A single methionine stood out on the face of the target covered here: a long, flexible, greasy side chain on a helix where leucines and valines alternate with charged residues. The target was the major outer membrane lipoprotein Lpp, which in bacteria such as E. coli ties the outer membrane to the cell wall. The binder was a small protein with two long helices, both lying along the Lpp helix, and a loose acidic tail.

Target, Lpp: MKATKLVLGAVILGSTLLAGCSSNAKIDQLSSDVQTLNAKVDQLSNDVNAMRSDVQAAKDDAARANQRLDNMATKYRK

Starting binder: MLKKKIKKLIKQLEEILSELSKLRSELAILIEEAAETGSEKIIREAEKLVSVHRSLTKEAEKLFDKLKELFKEEEEEEDDDSSSSQ

Structure prediction before any mutation:
């Protein structure tokens, strides 16, 4: 029963495709490692895109504030 | 300046994520070839690229953690003059 999670991993690797190959264990390990790394990269990419959007919103707010300050400079002196 | 540090970190992260995307494509090809051929040379190449991918992923995670800290400081009204605290 302790190997139930490992059985699911082996199915994902498609071990039936290479039943005649002696290097299956290394290929299984590489595929598992890549899958874990890809999931982390996908999460990071989503998080970076969200942060980039937040920075862009702050930049747009700063541009609007600068335009208002230019208008106020004609009204008020430094 | 806090905004300049945030922009620099985002640019660094985007560069690393771009390299990781290239590695992801190369690794998919190498692992498929290893599965088809059983070639130990191809398996060794894939192992090397996985190691590089792992290192770049860890670096990106570190940079993103630092980015989150800097962005929280900016959102909290910029009360303090932030200095680099690494």
């Amino acid at each position: 029963m302790k190997a139930t999670k490992l059985v699911l991993g082996a199915v994902i690797l498609g071990s039936t495709l290479l039943a005649g190959c002696s290097s299956n264990a290394k290929i299984d390990q590489l595929s598992s490692d890549v899958q874990t790394l890809n999931a982390k990269v996908d999460q990071l990419s989503n998080d970076v895109n969200a942060m980039r959007s937040d920075v862009q919103a702050a930049k747009d707010d700063a541009a609007r504030a600068n335009q208002r300050l230019d208008n106020m400079a004609t009204k008020y002196r430094k | 300046m806090l905004k300049k540090k945030i922009k620099k970190l985002i640019k660094q992260l985007e560069e690393i994520l771009s390299e990781l995307s290239k590695l992801r494509s190369e690794l998919a090809i190498l692992i498929e070839e290893a599965a088809e051929t059983g070639s130990e040379k191809i398996i060794r190449e894939a192992e090397k690229l996985v190691s590089v991918h792992r290192s770049l992923t860890k670096e990106a995670e570190k940079l993103f953690d630092k980015l989150k800290e800097l962005f929280k400081e900016e959102e909290e009204e910029e009360d303090d003059d932030s200095s680099s605290s690494q």

That methionine is M51. Towards the start of the Lpp helix from it lie V48, L44, V41, L37, V34, L30 and I27, and beyond it V55 and A58. Charged and polar residues flank this strip, among them K26, D28, D33, N38, K40, D42, D47, R52 and K59. In the starting model, the binder's first helix set I10, L13, L17, L20, L27 and I31 along the strip, while its second helix added V50, F64, L67 and F71. Nothing here was measured in a laboratory: the structures were modelled, and each effect was called from how the structure prediction model scored the interface.

Step 1 was H53Y, on the binder's second helix. It came out ahead of the starting design in the prediction and became the incumbent. H53 had rested only on Lpp's L37. Y53 kept that contact, reached V41 as well, and formed a hydrogen bond to N38. A larger aromatic ring with a polar hydroxyl probably suited a spot where greasy residues sit beside an asparagine.

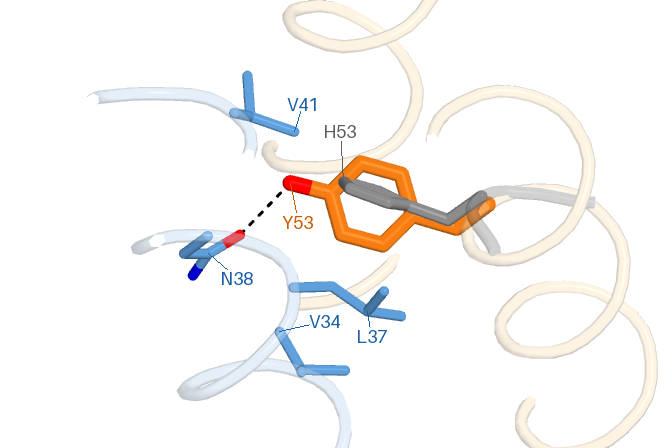
Close-up of H53Y, with the old side chain in gray, the new one in orange and target residues V34, L37, N38 and V41 in blue. Dashes in these pictures mark polar contacts in a single prediction; the discussion ignores those that don't recur across predictions.

Step 2 was F64H, further along the second helix. It scored level with the incumbent, which was kept. F64 had lain against L44, D47, V48 and M51 of Lpp. H64 held on to L44 and D47 and gained a hydrogen bond to D47, but lost V48 and M51; elsewhere, the binder's I10 picked up M51. The polar gain may have roughly offset the lost greasy contact in this setting.

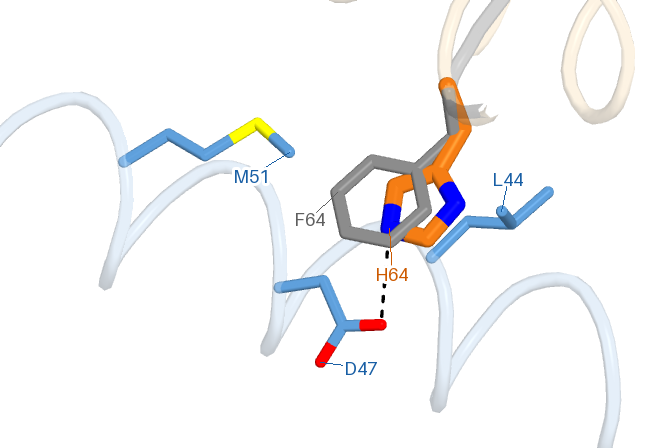
Close-up of F64H, with the old binder laid onto the new pose and target residues L44, D47 and M51 drawn.

Step 3 joined K3M+A35R+E47Q+F64H. By the score the combination was superior to the incumbent, and all four edits were carried forward. K3 had made no lasting contact with Lpp, whereas M3 lay against V55. A35 had touched I27; R35 kept that and added a salt bridge to D28. Q47 stayed against L30, as E47 had. H64 again bonded to D47, this time keeping M51 along with L44. The binder's I10 also gained M51, and its E14 gained V48. Pairing R35 with an acidic residue is sound chemistry, but the gain cannot be assigned to any one edit; F64H alone had changed nothing.

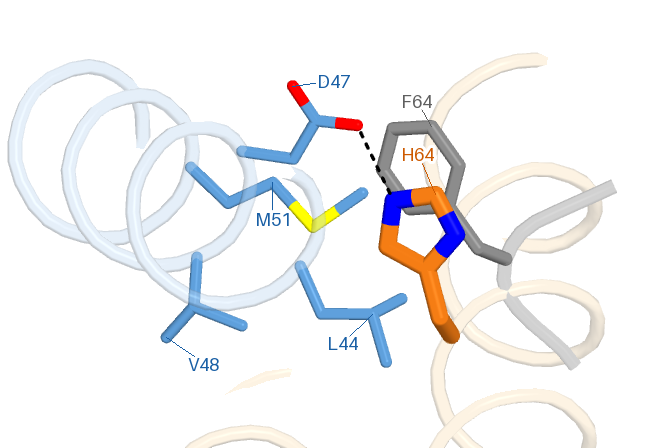
Close-up of F64H, with target residues L44, D47, V48 and M51 drawn.

Step 4 tried I10F+R35Y+Q47E+Y53F. The result was a predicted loss, so the incumbent stood. F10 touched more of Lpp than I10 had, reaching V48, R52 and V55 besides M51. E47 gained K26 as a salt-bridge partner and kept L30. Y35, however, had a hydrogen bond to D28 in place of R35's salt bridge, and F53 kept L37 and V41 but lost the bond to N38. Contacts from the binder's M3 and K7 to V55, and from E14 to V48, also went. Weaker polar pairing at D28 and N38 may have contributed, though the four edits cannot be separated.

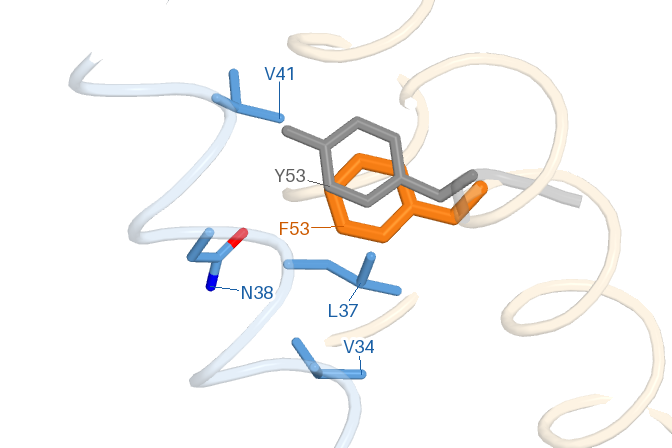
Close-up of Y53F, with target residues V34, L37, N38 and V41 drawn.

Step 5 was M3L+E61N, one edit on each helix. It made no real difference in silico, and the incumbent was retained. L3 rested on V55 just as M3 had. E61 had formed a salt bridge to Lpp's K40 and touched L44; N61 kept K40 through a hydrogen bond but let L44 go. Both edits preserved the broad character of the side chain, greasy at one position and polar at the other, which fits the flat result.

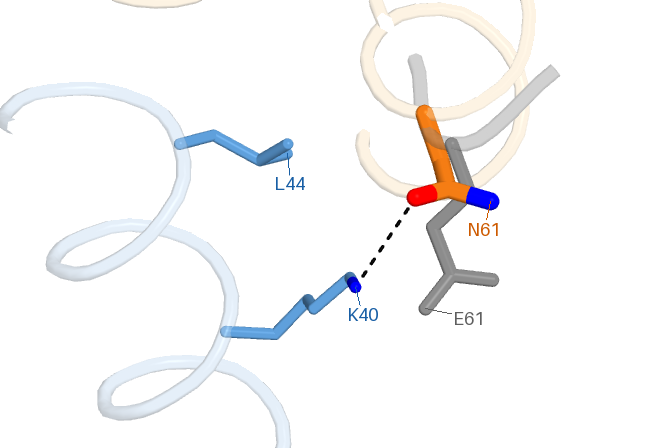
Close-up of E61N, with target residues K40 and L44 drawn.

Step 6 combined K7Q+S25A+T57I+H64F. It outperformed the incumbent in silico and replaced it, which returned position 64 to phenylalanine. K7 had touched V55 while sitting near K59, a like charge; Q7 lost V55 and only grazed K59. Neither S25 nor A25 made a lasting contact. I57 kept T57's contacts with L37 and K40 and added V41. F64 gave up the hydrogen bond to D47 but regained V48, alongside L44, D47 and M51. Elsewhere, I10 gained V55 and F71 gained D54, while E14 lost V48. More greasy surface at positions 57 and 64 may have helped, but no single edit can claim the gain.

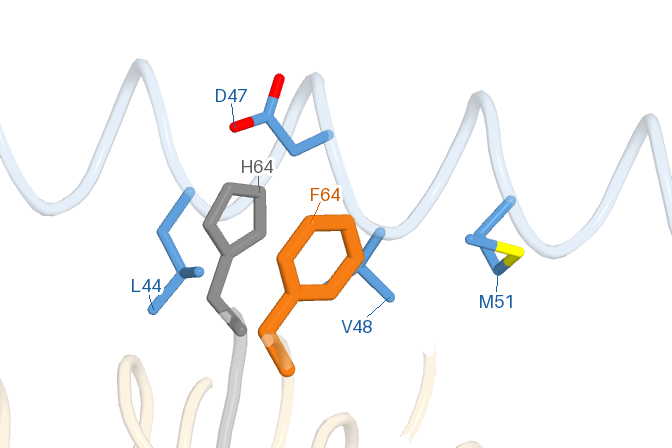
Close-up of H64F, with target residues L44, D47, V48 and M51 drawn.

Step 7 was E74Y+S85H. It brought a further predicted gain and became the new incumbent. E74, near the end of the second helix, had made no lasting contact; Y74 only brushed A58 and A62 of Lpp. Position 85, in the loose tail, was clear of the target before and after. These contacts are too thin to explain the improvement, and the two edits were not tested apart.

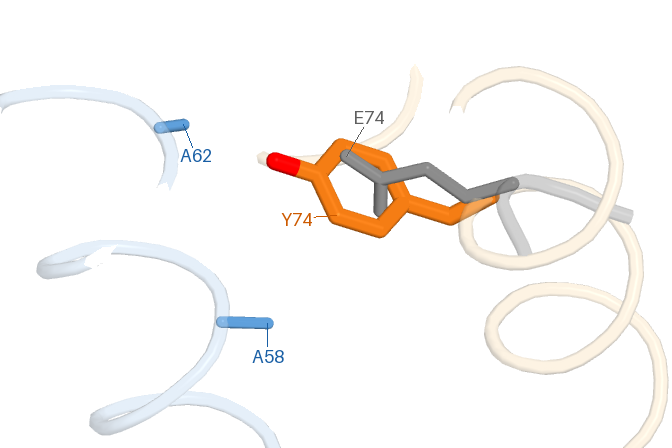
Close-up of E74Y, with the old binder laid onto the new pose and target residues A58 and A62 drawn.

Step 8 returned to F64H, now alone in the newer background. This time it came out behind in the prediction, and F64 stayed. H64 kept L44, D47 and M51 and bonded to D47, but lost V48. Around it, Q7 gained V55, I10 exchanged V55 for M51, and E14 gained V48, while M3 lost K59 and I6 lost V55. The smaller, more polar ring probably served this greasy patch less well. Why the same edit had been neutral in step 2 is not clear from the contacts.

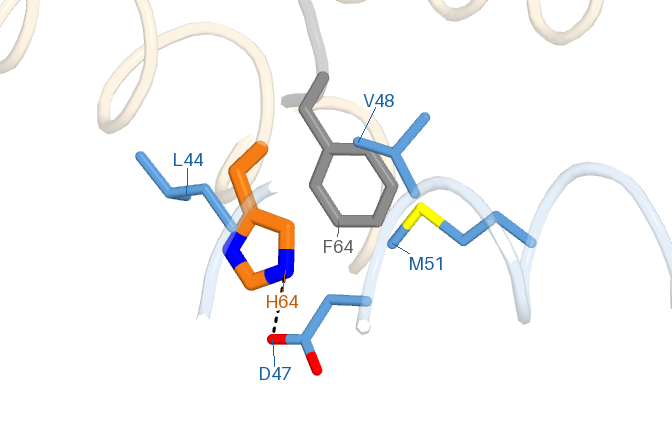
Close-up of F64H, with target residues L44, D47, V48 and M51 drawn.

Step 9 was A46G, on the second helix. The score barely distinguished it from the incumbent, which was kept. Both A46 and G46 sat at the margin of Lpp's L30, so the edit removed only a small methyl group from a spot with little contact to lose.

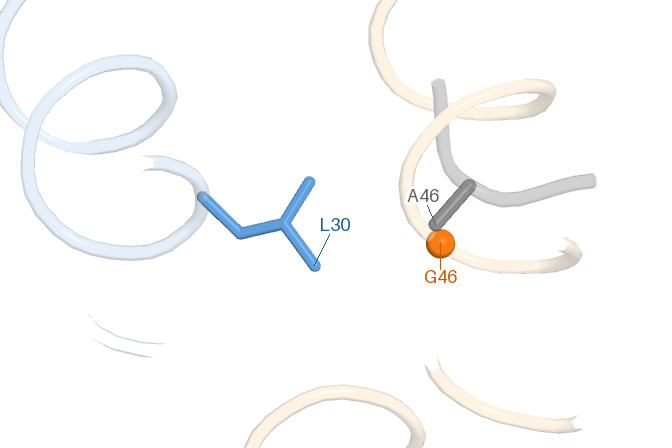
Close-up of A46G, with target residue L30 drawn.

Step 10 was Q47I, one residue along. Again the prediction showed no meaningful change, and Q47 remained. Both side chains rested on L30. Swapping a polar side chain for a greasy one left the contact in place, which may be why the score held steady.

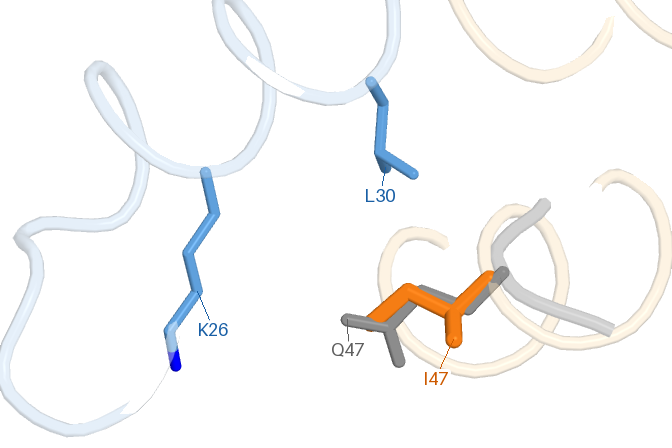
Close-up of Q47I, with target residues K26 and L30 drawn.

Step 11 was D65A. It ran even with the incumbent in silico and was not carried forward. Neither D65 nor A65 had a lasting contact with Lpp, so removing the negative charge altered nothing visible at the interface.

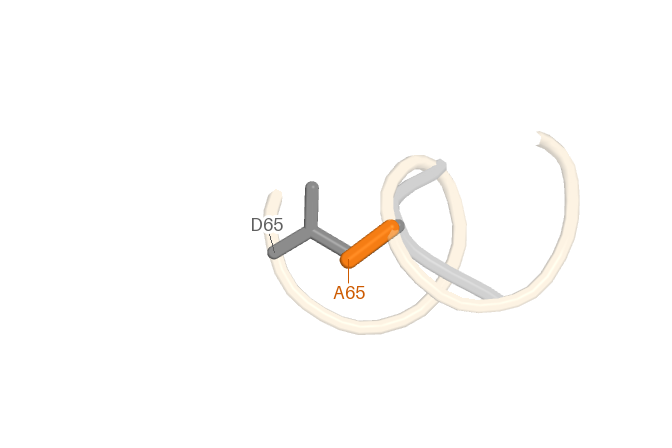
Close-up of D65A, with the old binder laid onto the new pose and no target residue close enough to be drawn.

Step 12 was I6G, near the start of the first helix. The predicted loss was large, and I6 was kept. I6 had rested on Lpp's V55; G6 touched nothing. The damage spread: L17 lost L44, and F71 lost both V55 and A58, with only a new contact from E61 to L44 in return. Glycine has no side chain to offer V55, a likely part of the cost.

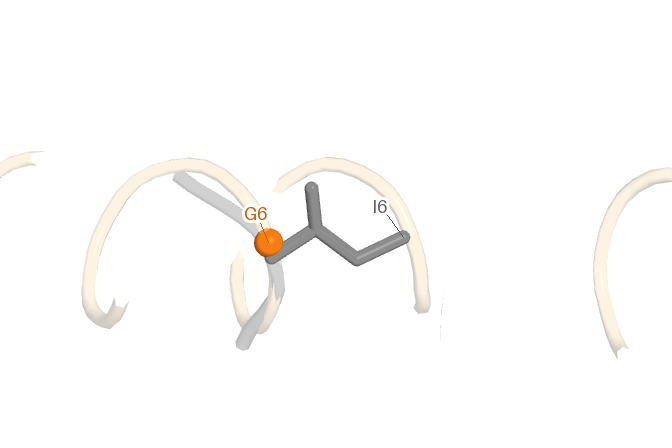
Close-up of I6G, with the old binder laid onto the new pose and no target residue close enough to be drawn.

Step 13 gathered L13M+L20K+E40A+V50I. It was far inferior by the score, so the incumbent held. M13 kept V48. K20 kept V41 and gained a salt bridge to D42, and I50 added V34 to L30. But A40 lost everything E40 had held, a hydrogen bond to S23 and a salt bridge to K26. The binder also shifted on the target; R24 gained a hydrogen bond to N38, and I43 lost S23. An uncharged alanine cannot pair with K26, which may have contributed, but the shared loss does not isolate it.

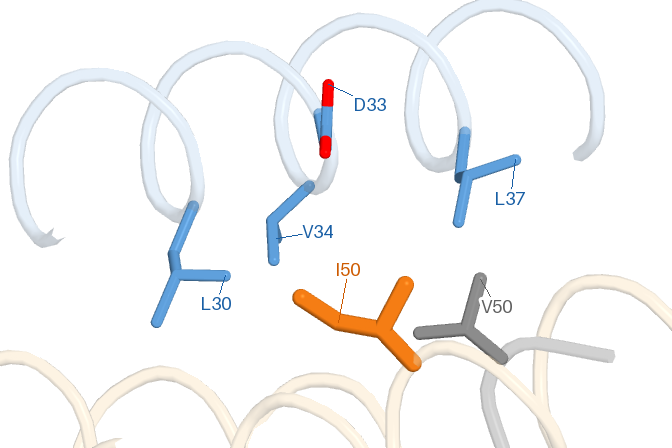
Close-up of V50I, with target residues L30, D33, V34 and L37 drawn.

Step 14 combined E40W+I43F+Y53N+I57Y, all on the second helix. It underperformed the incumbent in silico and was dropped. W40 still lay against K26 but lost the salt bridge and the bond to S23. F43 exchanged S23 for L30, keeping K26 and I27. N53 kept only L37, losing V41 and the bond to N38, while Y57 added L44 to its existing contacts. R24's side chain gained hydrogen bonds to N38's backbone and side chain, and R54 lost its contact with L37. Lost polar pairing at positions 40 and 53 is a plausible factor, not an isolated one.

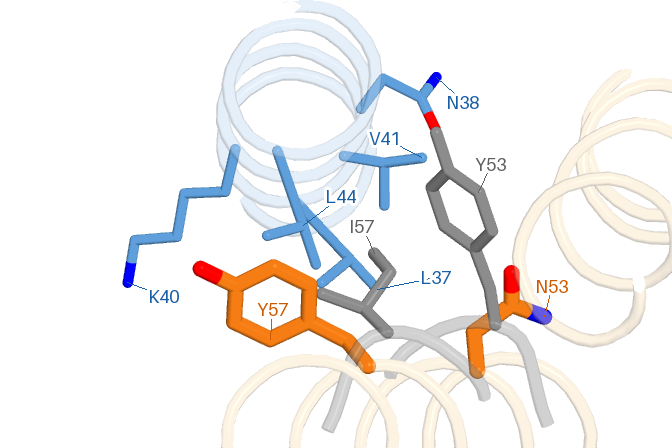
Close-up of I57Y and Y53N, with target residues L37, N38, K40, V41 and L44 drawn.

Step 15 was I31V+A34L+K68D+F71A. It fell far behind in the prediction, leaving the incumbent in place. V31 lost L30 and V34 of Lpp and merely skimmed S31. L34 stayed on I27. D68 was left at the edge of M51, where K68 had rested firmly. A71 kept M51 but gave up D54, V55 and A58. Elsewhere I10 gained M51 and A46 gained L30, while E40 lost its bond to S23 and I43 lost S23 and I27. Smaller side chains at positions 31 and 71 probably left too little greasy contact, though the edits were judged together.

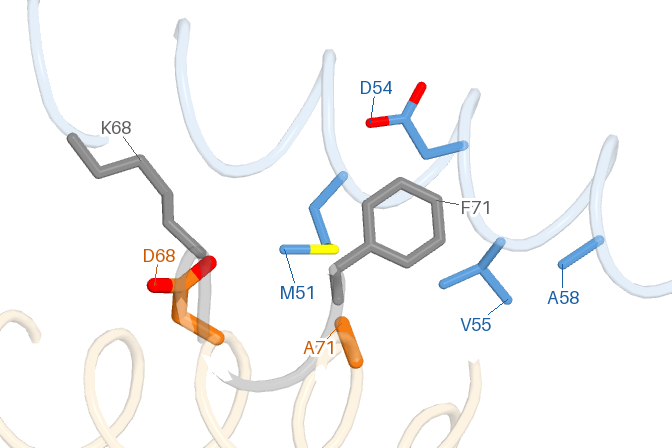
Close-up of F71A and K68D, with target residues M51, D54, V55 and A58 drawn.

Step 16 was E61K+L67F+K68R+F71M. Another large predicted loss followed, and none of it was kept. K61 touched L44 but put a positive charge near Lpp's K40. F67 added V55 to M51, and R68 matched K68's contact with M51. M71 held D54 and V55 but lost M51 and A58. Repulsion between K61 and K40 may have contributed; its share cannot be separated from that of the other edits.

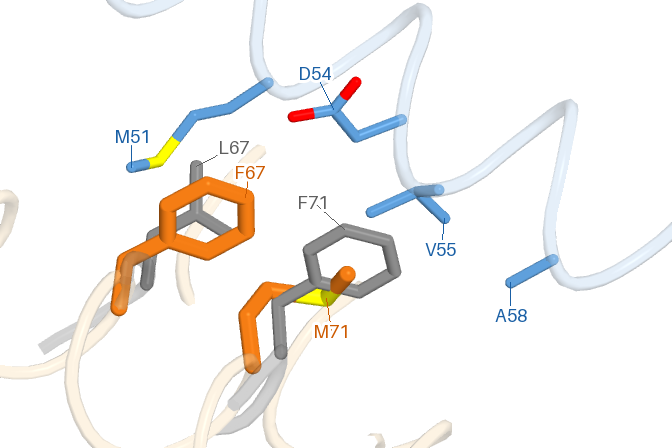
Close-up of F71M and L67F, with target residues M51, D54, V55 and A58 drawn.

Step 17 paired E19T+F64H. The pair was inferior by the score, and the incumbent survived. Position 19 had no lasting contact with either residue. H64 repeated its earlier pattern, bonding to D47 and losing V48. Q7 gained V55, I10 gained M51 and E14 gained V48, while M3 lost K59, I6 lost V55 and F71 lost A58. The result agreed with step 8, where the less greasy histidine had also fallen behind, but E19T's own effect remained unknown.

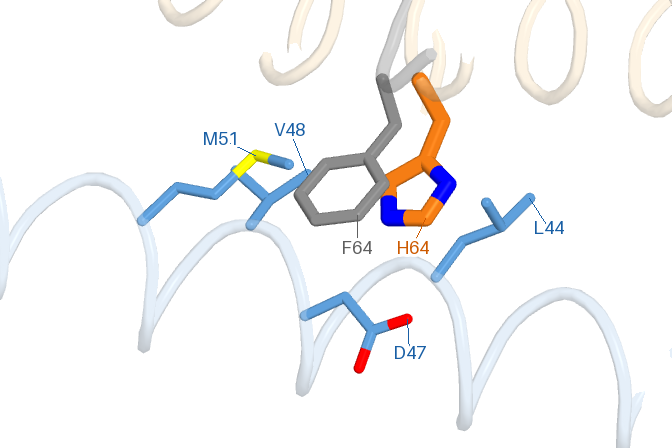
Close-up of F64H, with target residues L44, D47, V48 and M51 drawn.

The best design overall was the one reached at step 7, with a large predicted gain over the start and a confidently modelled interface. It carried K3M+K7Q+S25A+A35R+E47Q+H53Y+T57I+E74Y+S85H.

Final binder: MLMKKIQKLIKQLEEILSELSKLRAELAILIEEARETGSEKIIREAQKLVSVYRSLIKEAEKLFDKLKELFKEYEEEEDDDSSSHQ

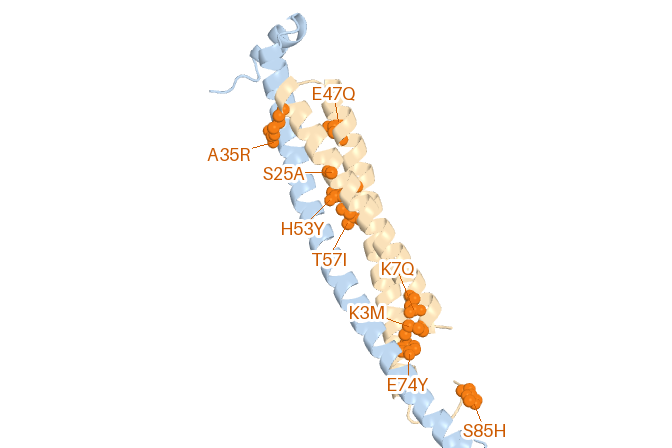
The whole final complex, with the target in pale blue, the binder in pale orange and the side chains that differ from the start as orange spheres.

For this target, the predictions favored a continuous greasy seam with polar partners at its edges. The clearest single-edit lessons were at three binder positions. Position 6 needed a side chain, and isoleucine against V55 served far better than glycine. Position 53 favored tyrosine over histidine, with L37, V41 and N38 all in reach; phenylalanine and asparagine there appeared only in losing groups. Position 64 favored phenylalanine against L44, V48 and M51 in the final background, although histidine had been neutral earlier.

Other lessons are less certain because edits came together. The predictions were consistent with keeping a large aromatic at position 71 for M51, V55 and A58, isoleucine at 31 for L30 and V34, and glutamate at 40 for S23 and K26. Arginine at 35, facing D28, and isoleucine at 57, beside L37 and V41, arrived in winning groups. Positions 46, 47 and 65 tolerated the single edits tried in the later background. What the predictions advise against is emptying the seam near V55; more tentatively, they caution against placing a positive charge beside K40 or giving up the acidic partner of K26. Extra contacts alone were a poor guide: several losing groups gained them too.